Engineer: The target is the ribonuclease P protein component from Microthrixaceae: MPSSQGSRPPVGLTWRLTGRQAFHSLRRAGRKGHSGPVTVISAPSSAARPRVAFALSRKVGTAVTRNLIRRRLRALMSEAEQQGRLPINDYLIVGAPAITTLSYPQLRDHLSAAVRSANRPRSGVAR

The starting design is an antibody Fv, numbered sequentially along each chain: VH: QVQLKESGPGLVAPSQSLSITCTVSGFSLTSYGVHWVRQPPGKGLEWLGVIYKSGYTYYNSALMSRLSINRDNSKSQVFLKLNSLQTDDTAIYYCARTDNNGFKGFDYWGQGTLVTVSA VL: DIQMTQSPASLSASVGETVTITCRASENIYDYLAWYQHKQGKSPQLLVYNADSLAEGVPSRFSGSGSGTQFSLKINSLQPEDFGSYYCQHPNLKSSTFGGGTKLEIK

Predicted complex (target, then binder):
């Protein structure tokens, strides 16, 4: 039987992490995870939903190519959120040039692994 | 320090409604989600549902037709309501905290409150 | 819906022994698994999260392992305070699921 949801999460623009200070803070203090050409930087957030930004340099390809990669990454992050498997953090997703060679399933696997690695807490200290 | 405390009616008749209040301190409901879990006598833990800092709720599908979770952020309270009680709803009811990062499990729990459903 | 199958359902052991409790998920949950201790008359206590990360204040004789669909909680050199019930849990944001539990009793 399907689970009851109290309210539908909003879609679209609430996924954007914007602001130069937020980017700077995330790059400086965020935790990193890597898998293949995908790097994810994750930081705790006060937001109600995950927020995502992308860093794809011109070395990745043309603007058309970069926009395609960005759309795929956004779709995969949205999929993870809808499945209840994406921690509610701020994310910066960085792509190396080899990212253009990945199929969609390969991109999903690398992104998922990088996200898990970035969100994995450091070992706890006993109290 | 983080604390949660459940307050419930103790004894309730079948077909009536159960209302339990979880009062929290040491954290804000605008920063953390609260889950409800129960344990019937001699049985295991059963997840009931959650209200996140956003106000979004999710429920155990087996109970969702009878169950609602609400909150009052200004009073630091989360409310569980279970309608159309049956004797097998007898259980210790717990509230527990989770953070926005989601996947560290439930780090703080209330002491639990026993609710007995009996004629 | 993800199902968590925990084994054994009950286990008898003596102080000083090492025991292992297992948990199987019905689908790949990566390392998103927690373990709890629940002693009669007390509230549950988080022991392990992310499959192998010890929660604060938990003795190092507890350890978790596994990924994917197969997970274990190991308790080395049992102490009298370790007897009680143990639960695994997958903390999905939309639907949290507990295993059926393992009752650990003194022999």

How does it sit?

Analyst: Every structure and outcome here is computed, with no binding measured. Light CDR-L3 hydrogen-bonds to the backbone of target Q82 to G84, and heavy F103 rests on target R85 and P87. Light Y30 and Y32 lie against target R116, while acidic light residues pair with target R85 and R120. Heavy CDR-H2 reaches the target's N-terminal tail and the loop around A48.

Engineer: Characterise the effect of heavy Y to S at position 59, with light Y to I at 32 and N to I at 92.

Analyst: Unfavourable: predicted binding suffers badly. Heavy Y59 only grazed target S4, but light Y32 covered target R116 and light N92 bonded to the target's Q83 and G84 backbone, which an isoleucine side chain cannot do. This design has no reliable placement, so the cause is uncertain.

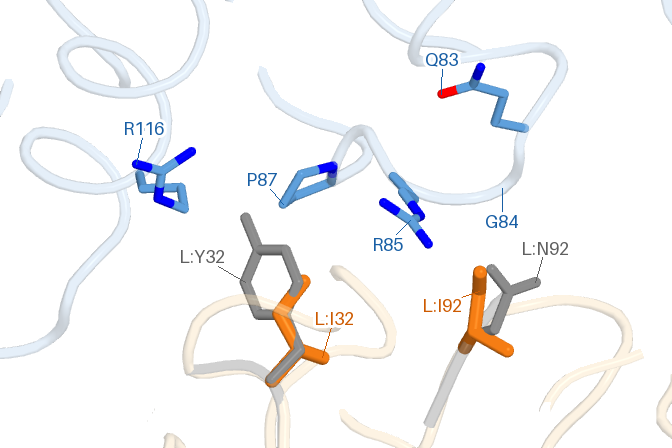
Light N92I and Y32I, overlaid on the earlier pose near target Q83, G84 and R116, with old side chains gray, new ones orange and target residues blue. These views use one predicted model apiece and draw its polar contacts as dashes; the discussion ignores those that don't recur across predictions.

Engineer: What are heavy G to R at position 102 and K to V at 104 likely to do?

Analyst: Likely enhance binding, making this the current lead. Neither CDR-H3 position held a steady contact before. Now both pack against target P121, and the valine also meets V125. Heavy N101 gains a bond to target N89, and heavy F103 spreads onto target G84 and L86. Valine plausibly suits that nonpolar patch better than lysine, though the two mutations share the credit.

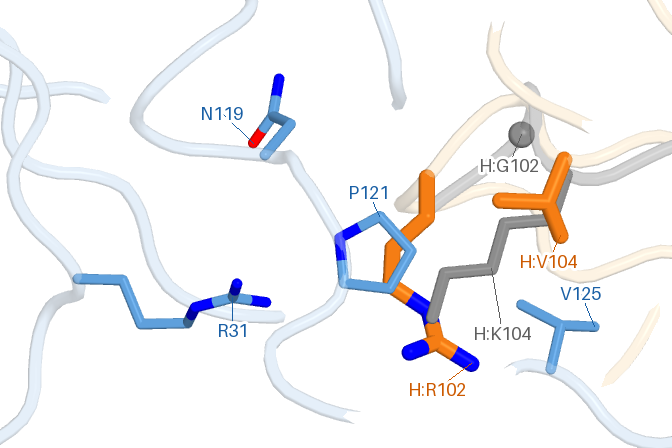
Heavy G102R and K104V near target P121 and V125, with the old binder overlaid on the new pose.

Engineer: Do heavy F to T at position 103 and light Y to G at 30 reduce affinity?

Analyst: Yes, the prediction drops sharply. Heavy F103 covered target G84 to P87, and light Y30 covered target S112 and R116. Losing both rings probably removes too much packing, but no dependable pose emerges to confirm that.

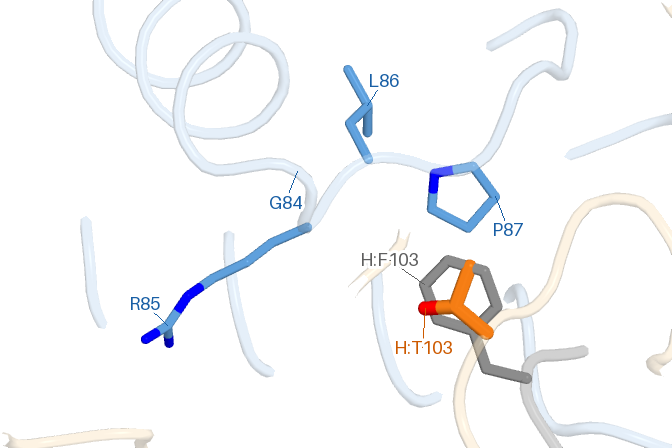
Heavy F103T beside target G84 to P87.

Engineer: What's the effect of heavy S to I at position 54 with light Y to N at 49?

Analyst: Negative, and strongly so in the prediction. Heavy 54 touches target A48 either way. Light Y49, a framework residue, lay across target P121 and V125, whereas the small, polar asparagine scarcely reaches P121. Heavy V104 also loses target V125, suggesting that the tail's seat loosens.

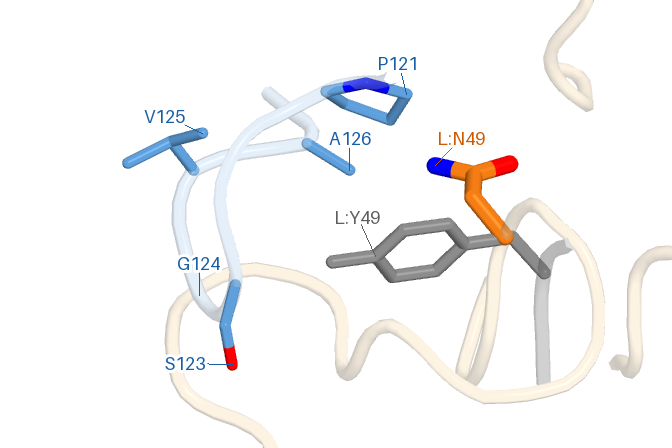
Light Y49N beside target P121 and V125.

Engineer: Are light Y to W at position 30, Y to L at 49 and D to N at 52 likely to hurt?

Analyst: Yes, they likely hurt a great deal. The tryptophan keeps target R116 and trades S112 for R85. The leucine holds target P121 but misses V125, and the salt bridge from light 52 to target R120 becomes a hydrogen bond. Heavy F103 and V104 lose packing too, so several losses may add up.

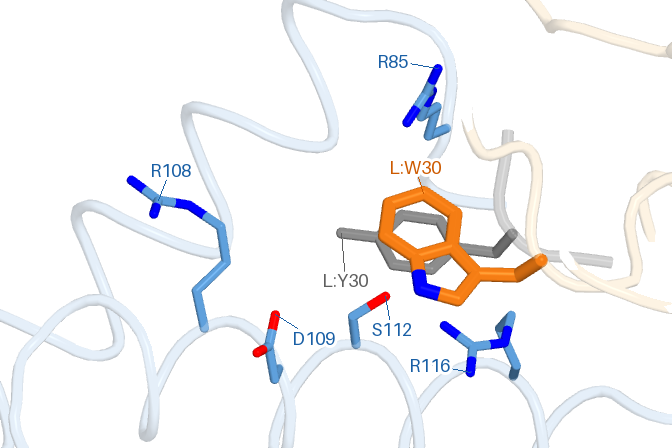
Light Y30W among target R85, S112 and R116.

Engineer: What happens to affinity with heavy N to I at position 101 and light Y to F at 30?

Analyst: Predicted affinity falls steeply. Heavy N101 bonded to target N89 through both backbone and side chain, while the nonpolar isoleucine merely brushes it. Light F30 keeps target R116 but loses S112. The missing hydrogen bonds are a plausible cause, though not an isolated one.

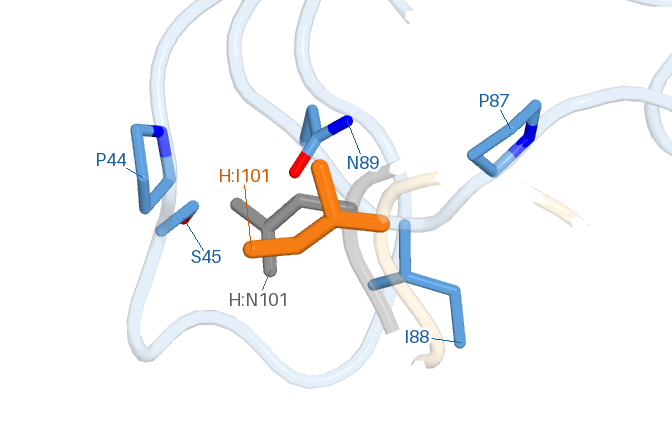
Heavy N101I near target P87, I88 and N89.

Engineer: Characterise heavy Y to T at position 56, N to D at 100 and Y to T at 108.

Analyst: Favourable: modelled binding improves, and this becomes the current lead. Heavy D100 retains the backbone bond to target I88, while the threonines largely give up packing on target A48 and A126. Light E56 gains a backbone bond to target R127. Added negative charge may suit this arginine-rich target, but the contacts don't settle the reason.

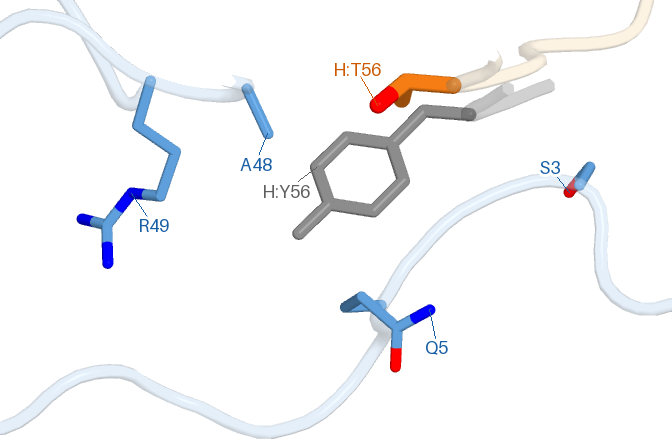
Heavy Y56T near target Q5 and A48.

Engineer: What are light Y to F at position 49 and A to L at 55 likely to do?

Analyst: Likely diminish binding. The phenylalanine keeps target P121 and V125 and adds G124 and A126. However, light 55 shifts from target R127 to A126, light Q45 loses its bond to target R127, and heavy V104 loses target V125. The bulkier leucine may displace the tail, or the tyrosine hydroxyl may matter.

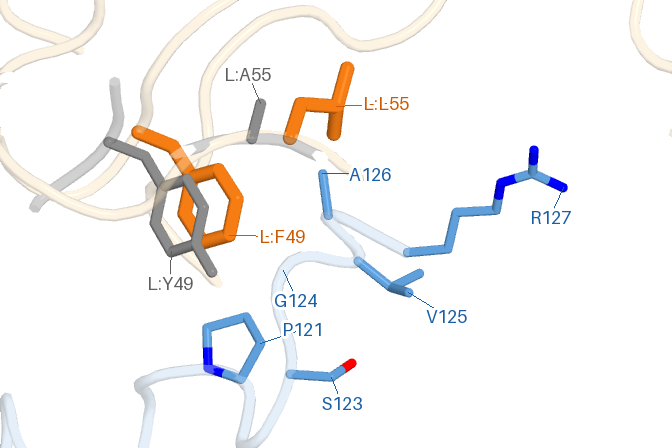
Light Y49F and A55L along target P121 to R127.

Engineer: Do heavy T to Y at position 56 and D to F at 100 reduce affinity?

Analyst: Yes, predicted affinity is much lower. The tyrosine picks up target S7 to P9, and the phenylalanine adds packing on target I88 while keeping the backbone bond. Yet heavy F103 loses target G84 and L86, and heavy V104 loses target V125. The new contacts seem to cost more valuable ones.

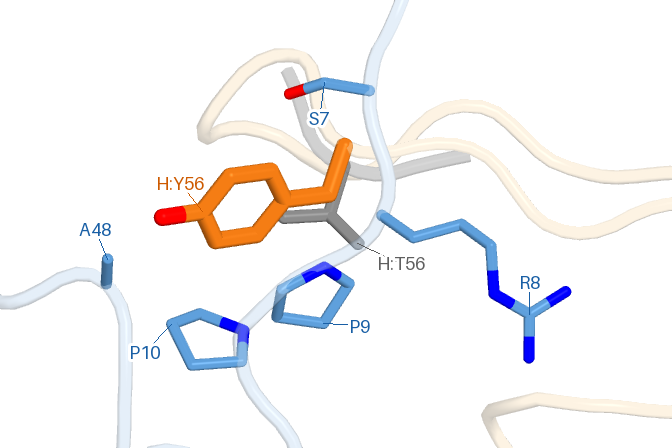
Heavy T56Y near target S7 to P9, with the old binder overlaid on the new pose.

Engineer: Heavy Y to L at position 58 with F to Y at 103?

Analyst: Negative, by a wide predicted margin. Heavy 58 has no stable contact either way. Heavy 103 loses its whole hold on target G84 to P87, and light N92 loses its bond to target G84. The added hydroxyl seems to fit this loop poorly.

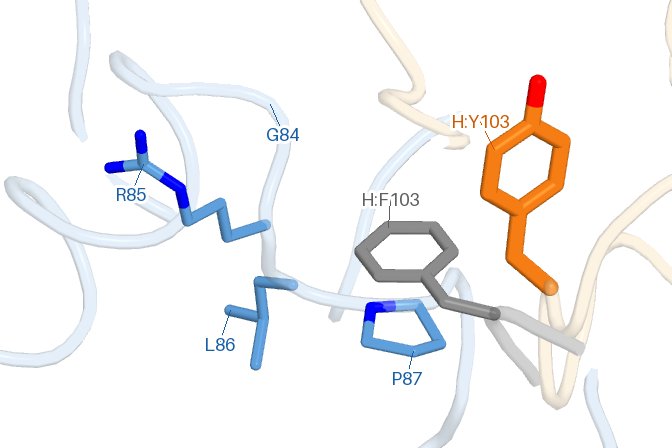
Heavy F103Y beside target G84 to P87.

Engineer: Are heavy R to F at position 102 and F to Y at 103 likely to hurt?

Analyst: Yes, likely severely. Heavy R102 bonded to the backbone of target N119 and packed against P121. Its replacement moves onto target R85 to P87, while heavy Y103 bonds to the target's R85 backbone and shifts toward N119. Bonds to target I88 vanish, suggesting a rearranged CDR-H3.

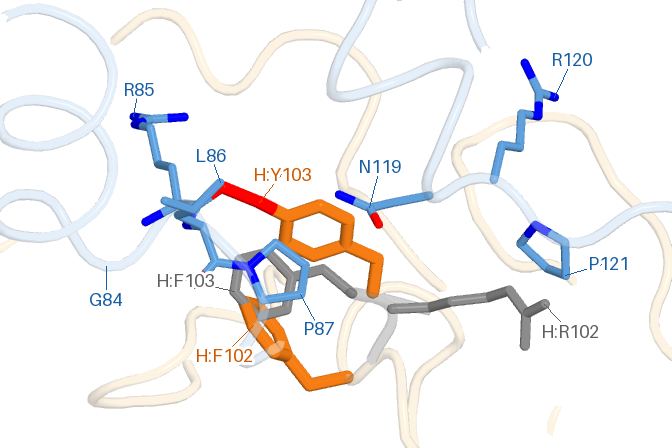
Heavy R102F and F103Y near target R85, P87, N119 and P121.

Engineer: What happens to affinity with heavy T to N at position 57 and light Y to N at 30?

Analyst: Predicted affinity holds about steady, and the current lead stays. Heavy 57 loses only a faint touch on target S4. Light N30 gives up target S112 but packs against R116 and hydrogen-bonds to it, which may make up for the ring.

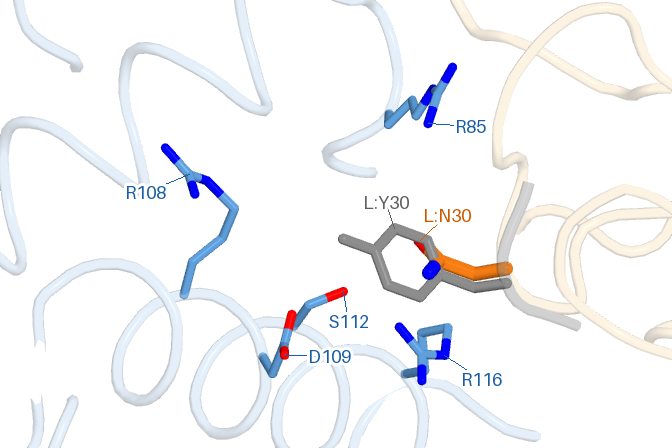
Light Y30N near target S112 and R116.

Engineer: Characterise heavy T to Y at position 56 with light I to T at 29.

Analyst: Favourable: predicted binding improves, giving a new current lead. The tyrosine swaps a faint touch on target A48 for packing on S7, and light 29 drops its marginal contact with target R85. Light Y30 gains target R85 and R108, and heavy D107 gains target V125, although heavy contacts with target S45, A48 and I88 are lost. Since this tyrosine also accompanied heavy F100, the phenylalanine looks the likelier culprit there.

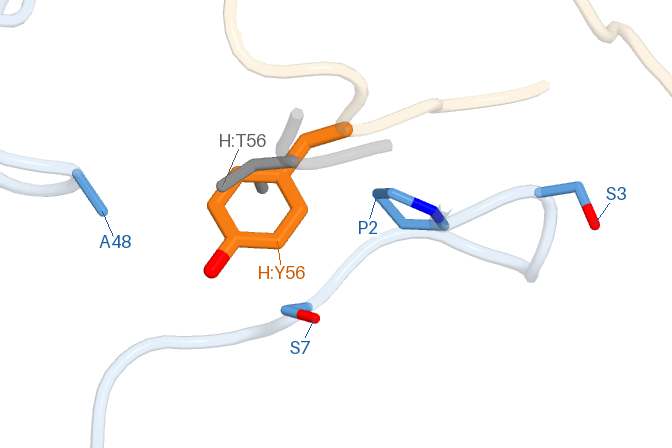
Heavy T56Y near target S7 and A48.

Engineer: What are heavy Y to N at position 58, Y to K at 59 and R to H at 102 likely to do?

Analyst: Likely diminish binding. Heavy N58 reaches target R8, but heavy 59 loses its packing on target Q5. Histidine keeps the contacts with target N119 and P121 and avoids the like charge near R31. The loss may lie at heavy 59, but the contacts explain little.

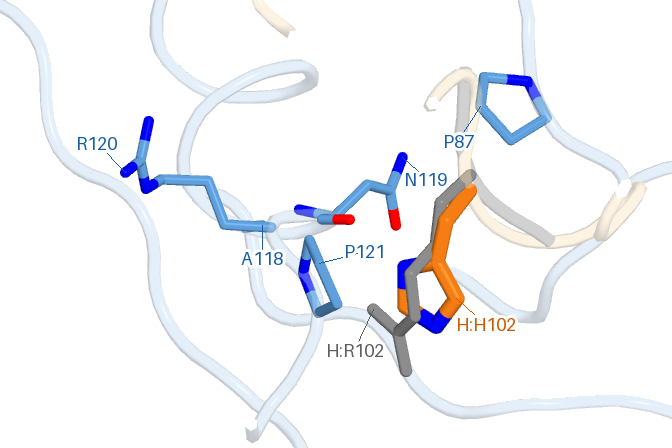
Heavy R102H near target N119 and P121.

Engineer: Do heavy Y to T at position 59, with light Y to I at 49 and N to V at 50, reduce affinity?

Analyst: Yes, greatly, as modelled. Heavy 59 leaves target Q5, while light 50 stays on target R116. Light I49 reaches target P121 but not V125, which heavy V104 and D107 also lose, and heavy R102 loses its bond to target N119. The tail again seems poorly seated.

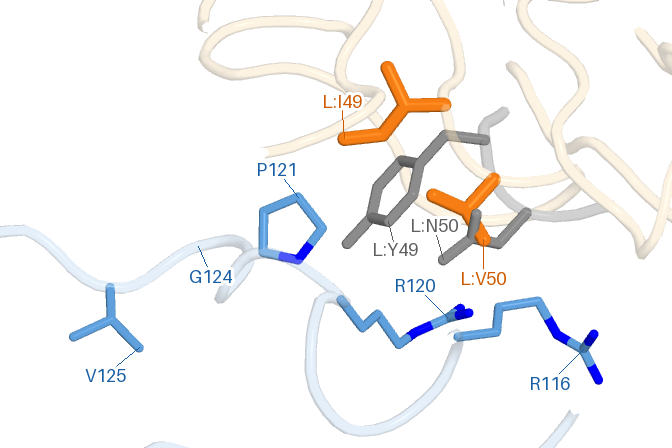
Light Y49I and N50V near target R116, P121 and V125.

Engineer: Heavy Y to F at position 58, with light S to T at 53 and E to T at 56?

Analyst: Neutral, as predicted, so these are not kept. Heavy F58 gains packing on target R8 and P9, light 53 stays out of steady contact, and light 56 loses its backbone bond to target V125. Gain and loss may cancel.

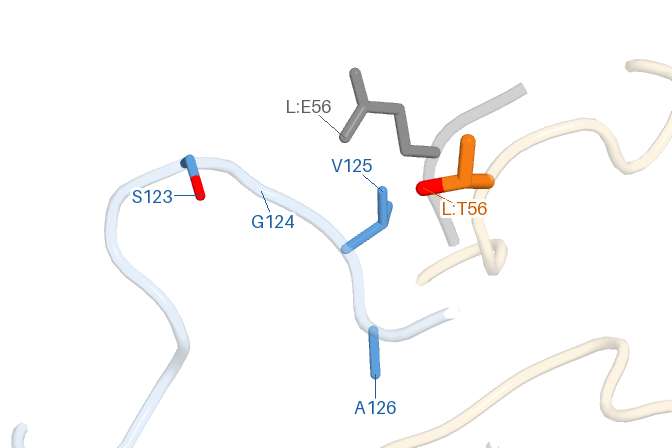
Light E56T beside target V125 and A126.

Engineer: Which design is best overall?

Analyst: The current lead, predicted to bind far better than the start, with a confidently modelled interface. It carries heavy D100, R102, V104 and T108 and light T29, with heavy 56 back to tyrosine: VH: QVQLKESGPGLVAPSQSLSITCTVSGFSLTSYGVHWVRQPPGKGLEWLGVIYKSGYTYYNSALMSRLSINRDNSKSQVFLKLNSLQTDDTAIYYCARTDDNRFVGFDTWGQGTLVTVSA VL: DIQMTQSPASLSASVGETVTITCRASENTYDYLAWYQHKQGKSPQLLVYNADSLAEGVPSRFSGSGSGTQFSLKINSLQPEDFGSYYCQHPNLKSSTFGGGTKLEIK

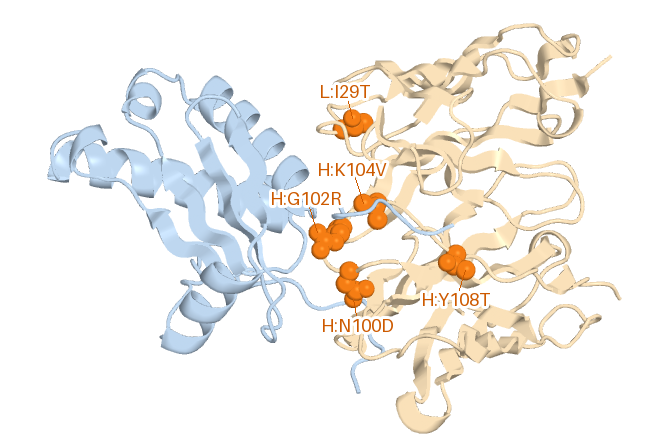
The final complex, with the target pale blue, the binder pale orange and side chains that differ from the start as orange spheres.

Engineer: What does this target want from a binder?

Analyst: The predictions favour phenylalanine at heavy 103 on target G84 to P87, with light 92 to 94 bonding to the backbone of target Q82 to G84. They favour asparagine at heavy 101 for target N89, and arginine at heavy 102 for N119 and P121. Target P121 and V125 suit nonpolar packing from heavy V104 and light Y49. Target R116 suits light Y32, acidic light D31, and tyrosine or asparagine at light 30.

They argue against tyrosine or threonine at heavy 103, replacing light Y49, and hydrophobic substitutions at heavy 100 to 102. Every mutation came with others, so each of these preferences is an inference.